# Designing a minibinder against a microcin J25-processing domain

The site on this microcin J25-processing protein McjB C-terminal domain-containing protein posed a problem of mixed chemistry: acidic and basic side chains lay among backbone polar groups and small hydrophobic patches. A 67-residue minibinder had to complement them all in a single pose. All structures and changes in binding described here were computed, and none was checked by measurement.

Target sequence: MGNLQELVLNFRRVMERLNPSDFVGTSLSVSKFPSACCDDASQILAAYLTDNGFSGAALIRGEYGGKSEELHSHVWLDLDGFKIDVTADQFNKRGYDNPSVIIAQENEFLETFETTNDGIADFRIHLKDYSDPGLESDFESCYKVVLSHLSAQA

Starting binder sequence: REREIEAYRRLVEAMMSNGEPDPAFRLAARFIREGDTEAAEAVLEEVAERGDENIRDEVERILEELR

Structure prediction before any mutation:
Amino acid sequence: MGNLQELVLNFRRVMERLNPSDFVGTSLSVSKFPSACCDDASQILAAYLTDNGFSGAALIRGEYGGKSEELHSHVWLDLDGFKIDVTADQFNKRGYDNPSVIIAQENEFLETFETTNDGIADFRIHLKDYSDPGLESDFESCYKVVLSHLSAQA
Amino acid sequence: REREIEAYRRLVEAMMSNGEPDPAFRLAARFIREGDTEAAEAVLEEVAERGDENIRDEVERILEELR
């Protein structure tokens, strides 16, 4: 059932309609998606993908990307060699032309960053070493909000 | 209180120097939830000072909503 693109597109559509006031905790409760929430959004997306048969996405942290290294940080997923990014268009006001969803093995924009693989991105795994139950609870709460809207869309 | 606010600014400085703005926004979210607008603004101002243009734009949006 190769419906990865459909899952990512649906997640992006839900996130576009939600506002900070719909969330409690995490960066999503203060930042308006897709701006300044790439890390938290990616971890939640990874959980959604895992729950729908696409497990093992890695959290990729990029530093100093863009044409002149002016984009200090950005986060996206790597799943089986595919780059998955739902927040790259936040940079379009800086003159870039990114789509709202990137699913690709190669991407010139994302390849401008210096990258680090930060392990499994699913927040239920990623946050285990943080020993911070409050943060885990906040991510669970945000995920439930997103899931409730994904179900309504279905 | 002034010392407490300065400690928060130093924490945010460390977060931003690691290239990870989301932890700093999570900290701001906590202060906003607690109703501590002064601490939230201090955190966000430090984020903006150390962030790129995208981060600064988002901080300005958030601060306008708080003020």

Each round mutated the running best, initially the starting binder, and was compared with it.

## The loops and the acidic patch

In round 1, Glu20→Tyr and Asp57→Leu made the modelled interface deteriorate. In its loop, Tyr20 kept the packing on target Arg61, added Glu63, Ser73 and Val75, and hydrogen-bonded to the Gly62 backbone. However, Leu57 in helix 4 lost the salt bridge to target Arg94, and binder Asn54 lost its bond to the target Gln90 backbone. These polar losses may have outweighed the added packing.

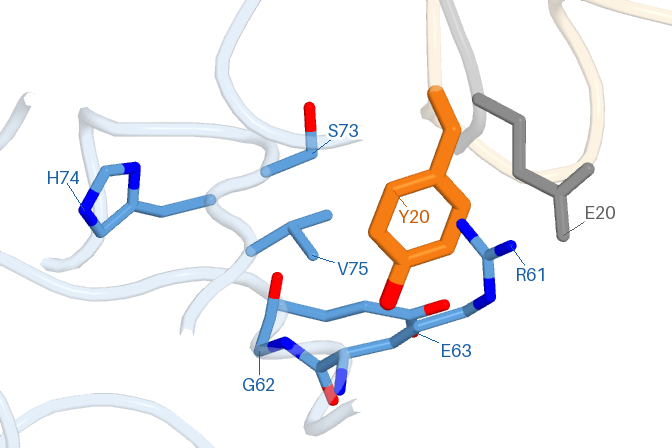
Glu20→Tyr near target Arg61, Glu63 and Ser73, with the old side chain gray, the new one orange and target residues blue. The close-ups each come from a single predicted structure, whose polar contacts are dashed; only those that persist from model to model count as bonds in the text.

Round 2 combined Pro21→Asp, Asp52→Glu, Glu53→Trp and Asp57→Ser, and scored far below the running best. No reliable pose emerged. Binder Asp52 had bonded to the target His72 backbone, while Glu53 and Asp57 had paired with target Arg94. Neither tryptophan nor serine could supply that negative charge, a plausible cause.

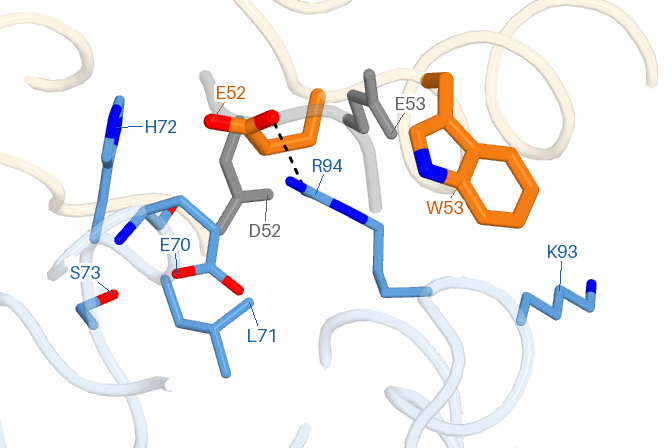
Asp52→Glu and Glu53→Trp near target His72 and Arg94.

The predicted effect of Asp22→Leu, Gly51→Asn, Glu53→Trp and Arg61→Thr in round 3 was strongly negative, and the binder could not be placed with confidence. Asp22 in helix 2 had hydrogen-bonded to target Ser27 and the backbone of Asp39 and Asp40, which a leucine side chain cannot do. The residues that had engaged target Arg94 and the Val30 backbone from positions 53 and 61 were also gone.

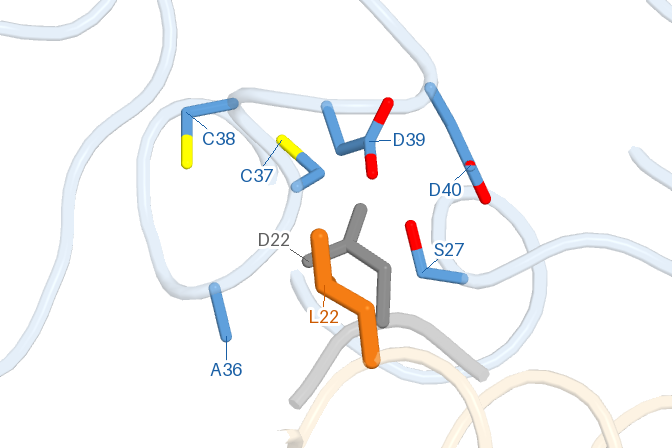
Asp22→Leu near target Ser27, Cys37, Asp39 and Asp40.

With Asp22→Tyr and Arg26→Leu, round 4 was expected to give a much weaker binder. Its pose was uncertain. Arg26 in helix 2 had formed salt bridges with target Asp39 and Asp40, so the pair probably left this acidic patch both crowded and without a countercharge.

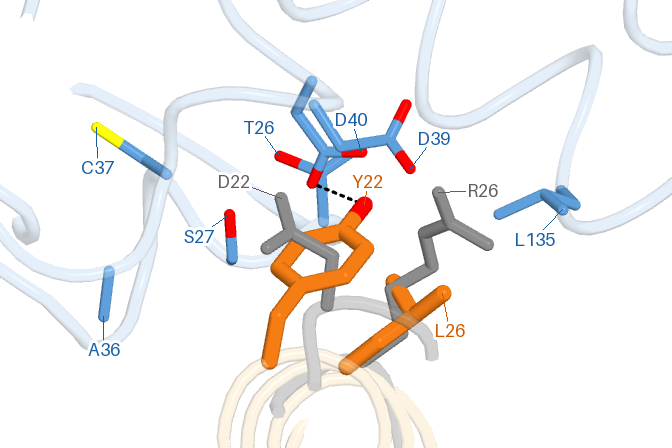
Asp22→Tyr and Arg26→Leu near target Thr26, Ser27, Asp39 and Asp40.

## The His72 and Arg94 edge

Round 5 introduced Gly51→Asp, Glu53→Gln and Ile62→Val, which were computed to be highly unfavorable. Neutral Gln53 only grazed target Arg94, Asp51 found no lasting partner, and binder Asp52 lost its bond to the target His72 backbone. Val62 still rested on target Val30, suggesting that the damage lay mainly in the polar contacts.

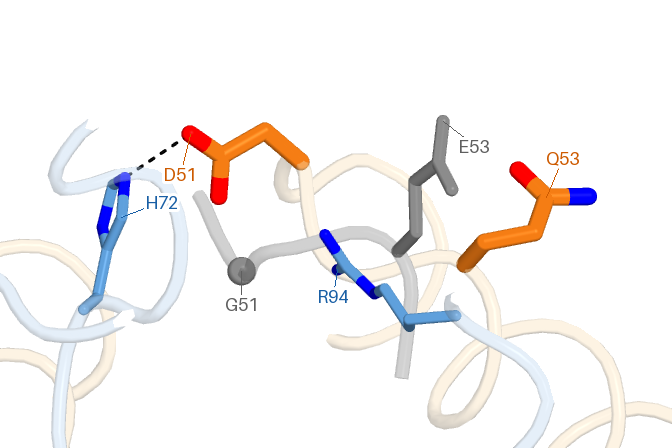
Glu53→Gln and Gly51→Asp near target His72 and Arg94.

After Asp52→Gln, Glu53→Leu and Ile55→Gln in round 6, the modelled interface deteriorated sharply, leaving no dependable pose. The mutations removed the acids facing target His72 and Arg94 and put a polar group where isoleucine had met target Ala36. Their separate costs were unresolved.

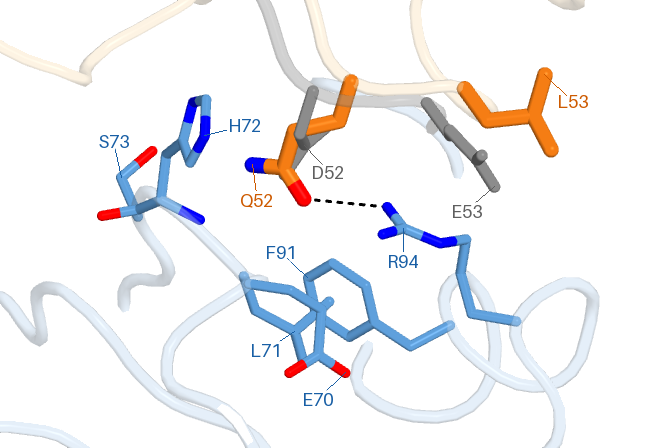
Asp52→Gln and Glu53→Leu near target His72, Phe91 and Arg94.

## Helix 2 and the start of helix 4

Ala29→Gly and Arg33→Lys, in round 7, scored below the running best. Without a methyl group, position 29 hardly reached target Val30, and binder Phe25 lost that contact too. Lys33 still lay against target Val24 but lost the salt bridge to Asp138, suggesting that arginine's reach mattered as well as its charge.

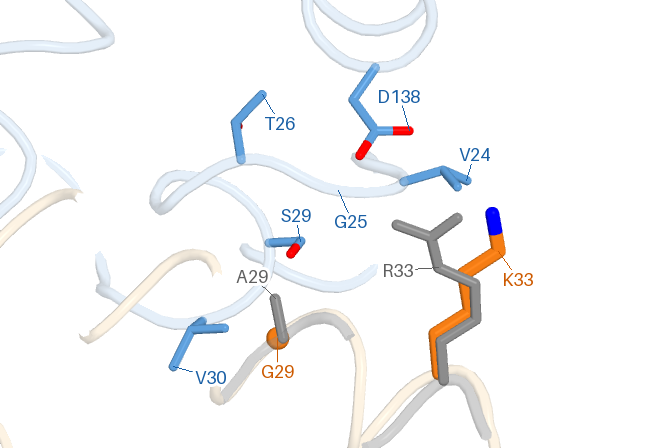
Arg33→Lys and Ala29→Gly near target Val24, Val30 and Asp138.

In round 8, Asp52→Glu, Glu53→Asp and Ile55→Leu had a large negative predicted effect. Glu52 preserved the contacts with target His72, but the shorter Asp53 no longer engaged Arg94 and Leu55 only brushed Ala36. Binder Asn54 and Asp57 also lost contacts with target Gln90, Phe91 and Arg94. This region appeared sensitive to shape even when charge was conserved.

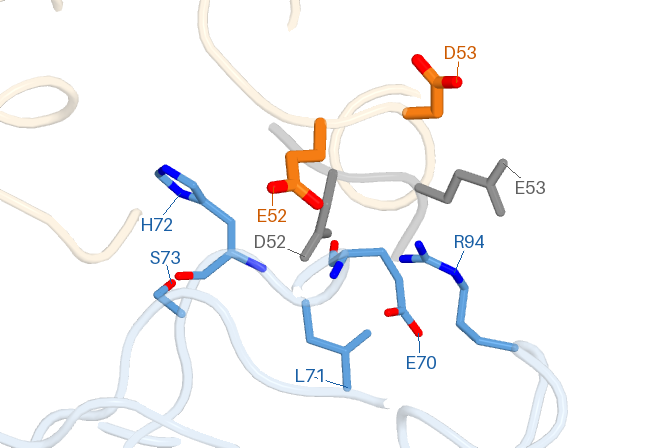
Asp52→Glu and Glu53→Asp near target His72 and Arg94.

## Positions 20 and 22 and the Val30 patch

Round 9 brought Glu20→Arg, Asp22→Gln and Glu49→Arg, and the modelled interface improved. Arg20 gained a salt bridge to target Asp118, although it lay near the like-charged target Arg61. Gln22 kept the hydrogen bonds to target Ser27 and the Asp39 and Asp40 backbone, and extended its packing to Ala36 and Cys38. Its neutral amide probably relieved repulsion from the acidic patch. Arg49 in helix 3 made no stable contact. No mutation was tested alone, and all three were carried forward.

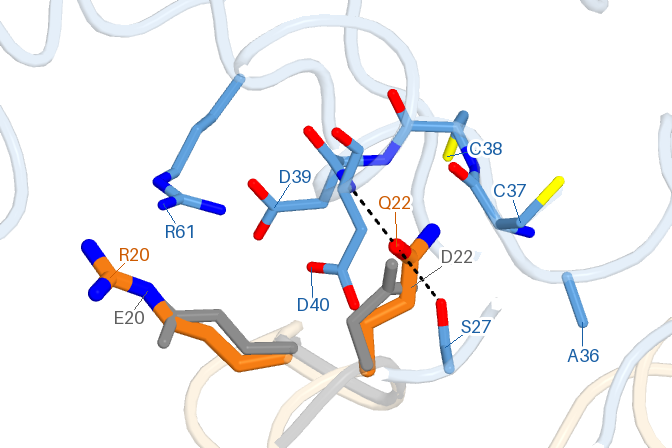
Asp22→Gln and Glu20→Arg near target Ser27, Asp39, Asp40 and Arg61.

Arg20→Trp, Asp52→Ile and Asn54→Tyr were computed to be very unfavorable in round 10, and no convincing pose was found. Bulky or hydrophobic groups had displaced the polar partners of target Asp118, His72, Gln90 and Arg94, probably forfeiting several anchors at once.

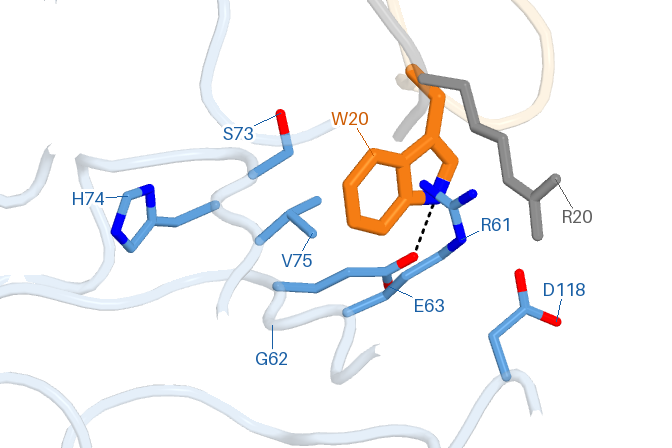
Arg20→Trp near target Arg61, Glu63 and Asp118.

The round 11 variant, with Gln22→Trp, Asp52→Tyr and Ile62→Phe, was expected to be a far weaker binder. Its placement was unresolved. The rings may have been too large for the spaces beside target Asp39, His72 and Val30, and tryptophan could not accept hydrogen bonds as glutamine could.

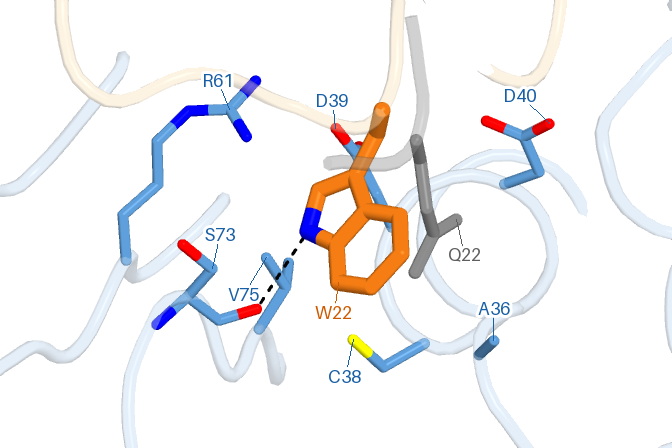
Gln22→Trp near target Ala36, Cys38, Asp39 and Asp40.

For Ala29→Glu and Asn54→Gln in round 12, the predicted effect was strongly negative, with no trustworthy pose. Glutamate put a charge where a methyl group had met target Val30. The longer amide at position 54 may also have been misaligned with target Gln90 and Arg94.

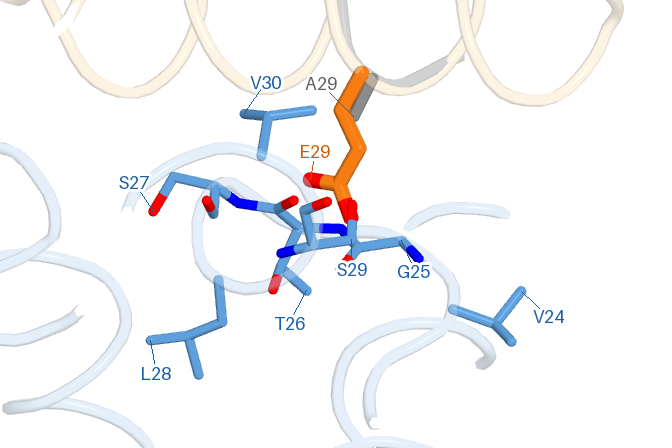
Ala29→Glu, laid onto the earlier design's pose, near target Thr26, Ser29 and Val30.

## Around the contact face

Round 13 comprised Met15→Tyr, Ser17→Arg and Asn18→Arg in helix 1 and Phe31→Leu in helix 2, and scored above the running best. Position 18 skimmed target Glu63 before and after, and the others had no persistent target contact. The contacts did not explain the gain. All four mutations were retained.

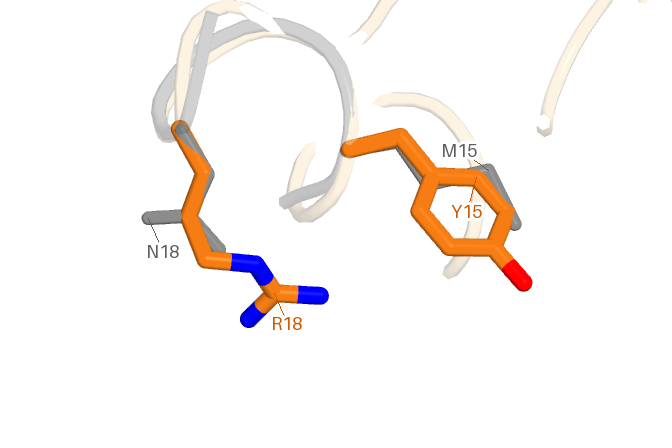
Asn18→Arg and Met15→Tyr, with no target residue close enough to be drawn.

Pro23→Ala and Glu45→Arg were computed to be favorable in round 14, and both were kept. Neither position contacted the target steadily. Neighboring binder Gln22, however, gained packing on target Ser27 and shifted a backbone hydrogen bond from Ala36 to Cys38. Replacing the rigid proline may have let the start of helix 2 settle, although the mutations were not separated.

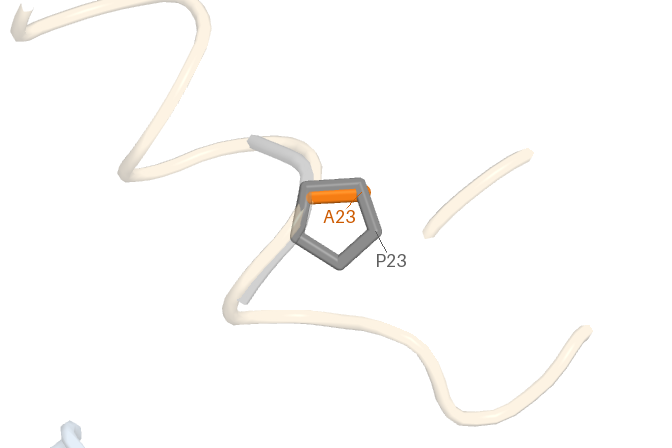
Pro23→Ala, with no target residue close enough to be drawn.

## Helix 2 along the acidic patch

In round 15, Gln22→Arg, Ala29→Ser and Gly51→Ala caused the modelled interface to deteriorate severely, and the pose became uncertain. Arginine suited the charge of target Asp39 and Asp40, but could not accept hydrogen bonds from their backbone as glutamine could. Serine also brought a hydroxyl to the nonpolar contact with target Val30.

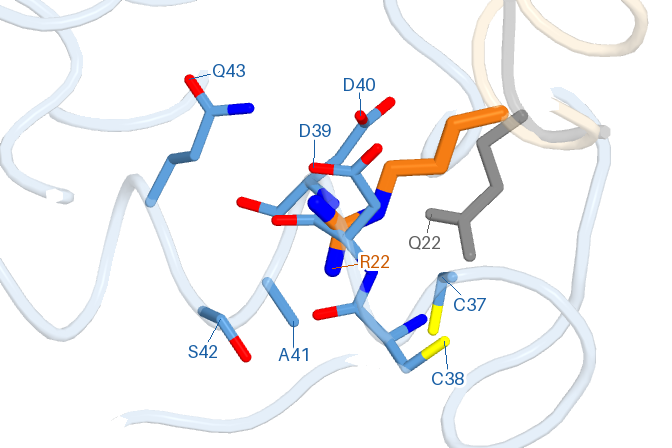
Gln22→Arg, laid onto the earlier design's pose, near target Cys38, Asp39 and Asp40.

Round 16, with Pro21→Ile, Arg26→Met and Ile55→Leu, scored far below the running best and gave no reliable pose. Pro21 had rested on target Ser73, and Ile55 had only grazed Ala36. Methionine could not maintain the salt bridges to target Asp39 and Asp40, a likely cost shared with round 4.

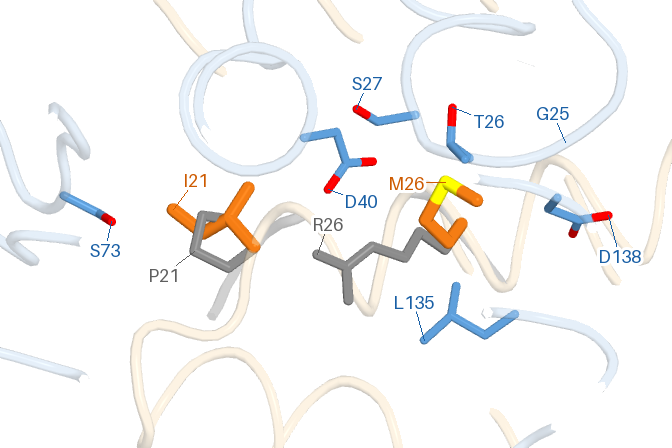
Arg26→Met and Pro21→Ile, laid onto the earlier design's pose, near target Thr26, Asp40 and Ser73.

Gln22→His, Ala29→Ser, Ile32→Phe and Glu53→Gln had a large negative predicted effect in round 17. His22 lay against target Cys37 and Asp39 without any of glutamine's hydrogen bonds. Binder Ser29 bonded to target Ser29, but it and binder Phe25 lost their packing on Val30, which Phe32, like isoleucine, scarcely reached. Gln53 touched target Arg94 without a salt bridge. These losses probably outweighed the gains.

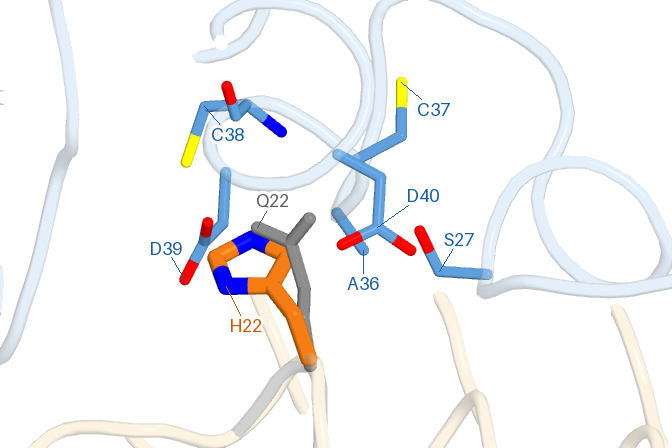
Gln22→His near target Ser27, Cys37, Asp39 and Asp40.

## What the target wants from a binder

The best design overall came from round 14 and carried the mutations of rounds 9, 13 and 14. It had a confidently modelled interface and was predicted to bind far better than the starting binder.

Final binder sequence: REREIEAYRRLVEAYMRRGRPQAAFRLAARLIREGDTEAAEAVLREVARRGDENIRDEVERILEELR

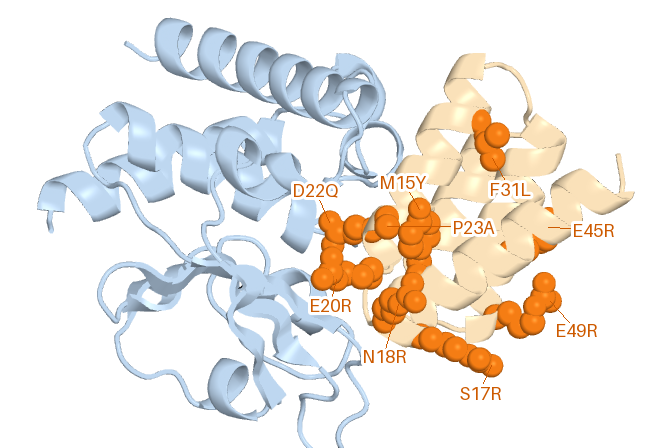
The final complex, with the target pale blue, the binder pale orange and side chains that differ from the start shown as orange spheres.

At the acidic patch, the predictions favored a neutral amide at binder position 22, bonding to target Ser27 and the backbone from Cys38 to Asp40, with Arg26 supplying the countercharge. Binder Arg20, Arg30 and Arg33 paired with target Asp118, Asp132 and Asp138, respectively. Binder Phe25, Ala29 and Ile62 gave target Val30 a nonpolar cover.

The other side favored acids and precise geometry. Binder Asp52 bonded to the target His72 backbone, Glu53 and Asp57 paired with Arg94, and Asn54 linked Gln90 and Arg94. Binder Glu58 and Arg61 bonded to the backbone of target Lys32 and Val30, respectively.

The predictions argued against rings, leucine or arginine at position 22, loss of arginine at 26, replacement of Ala29, and neutral or shorter residues at 53. Because the mutations always came in groups, these preferences remain inferences.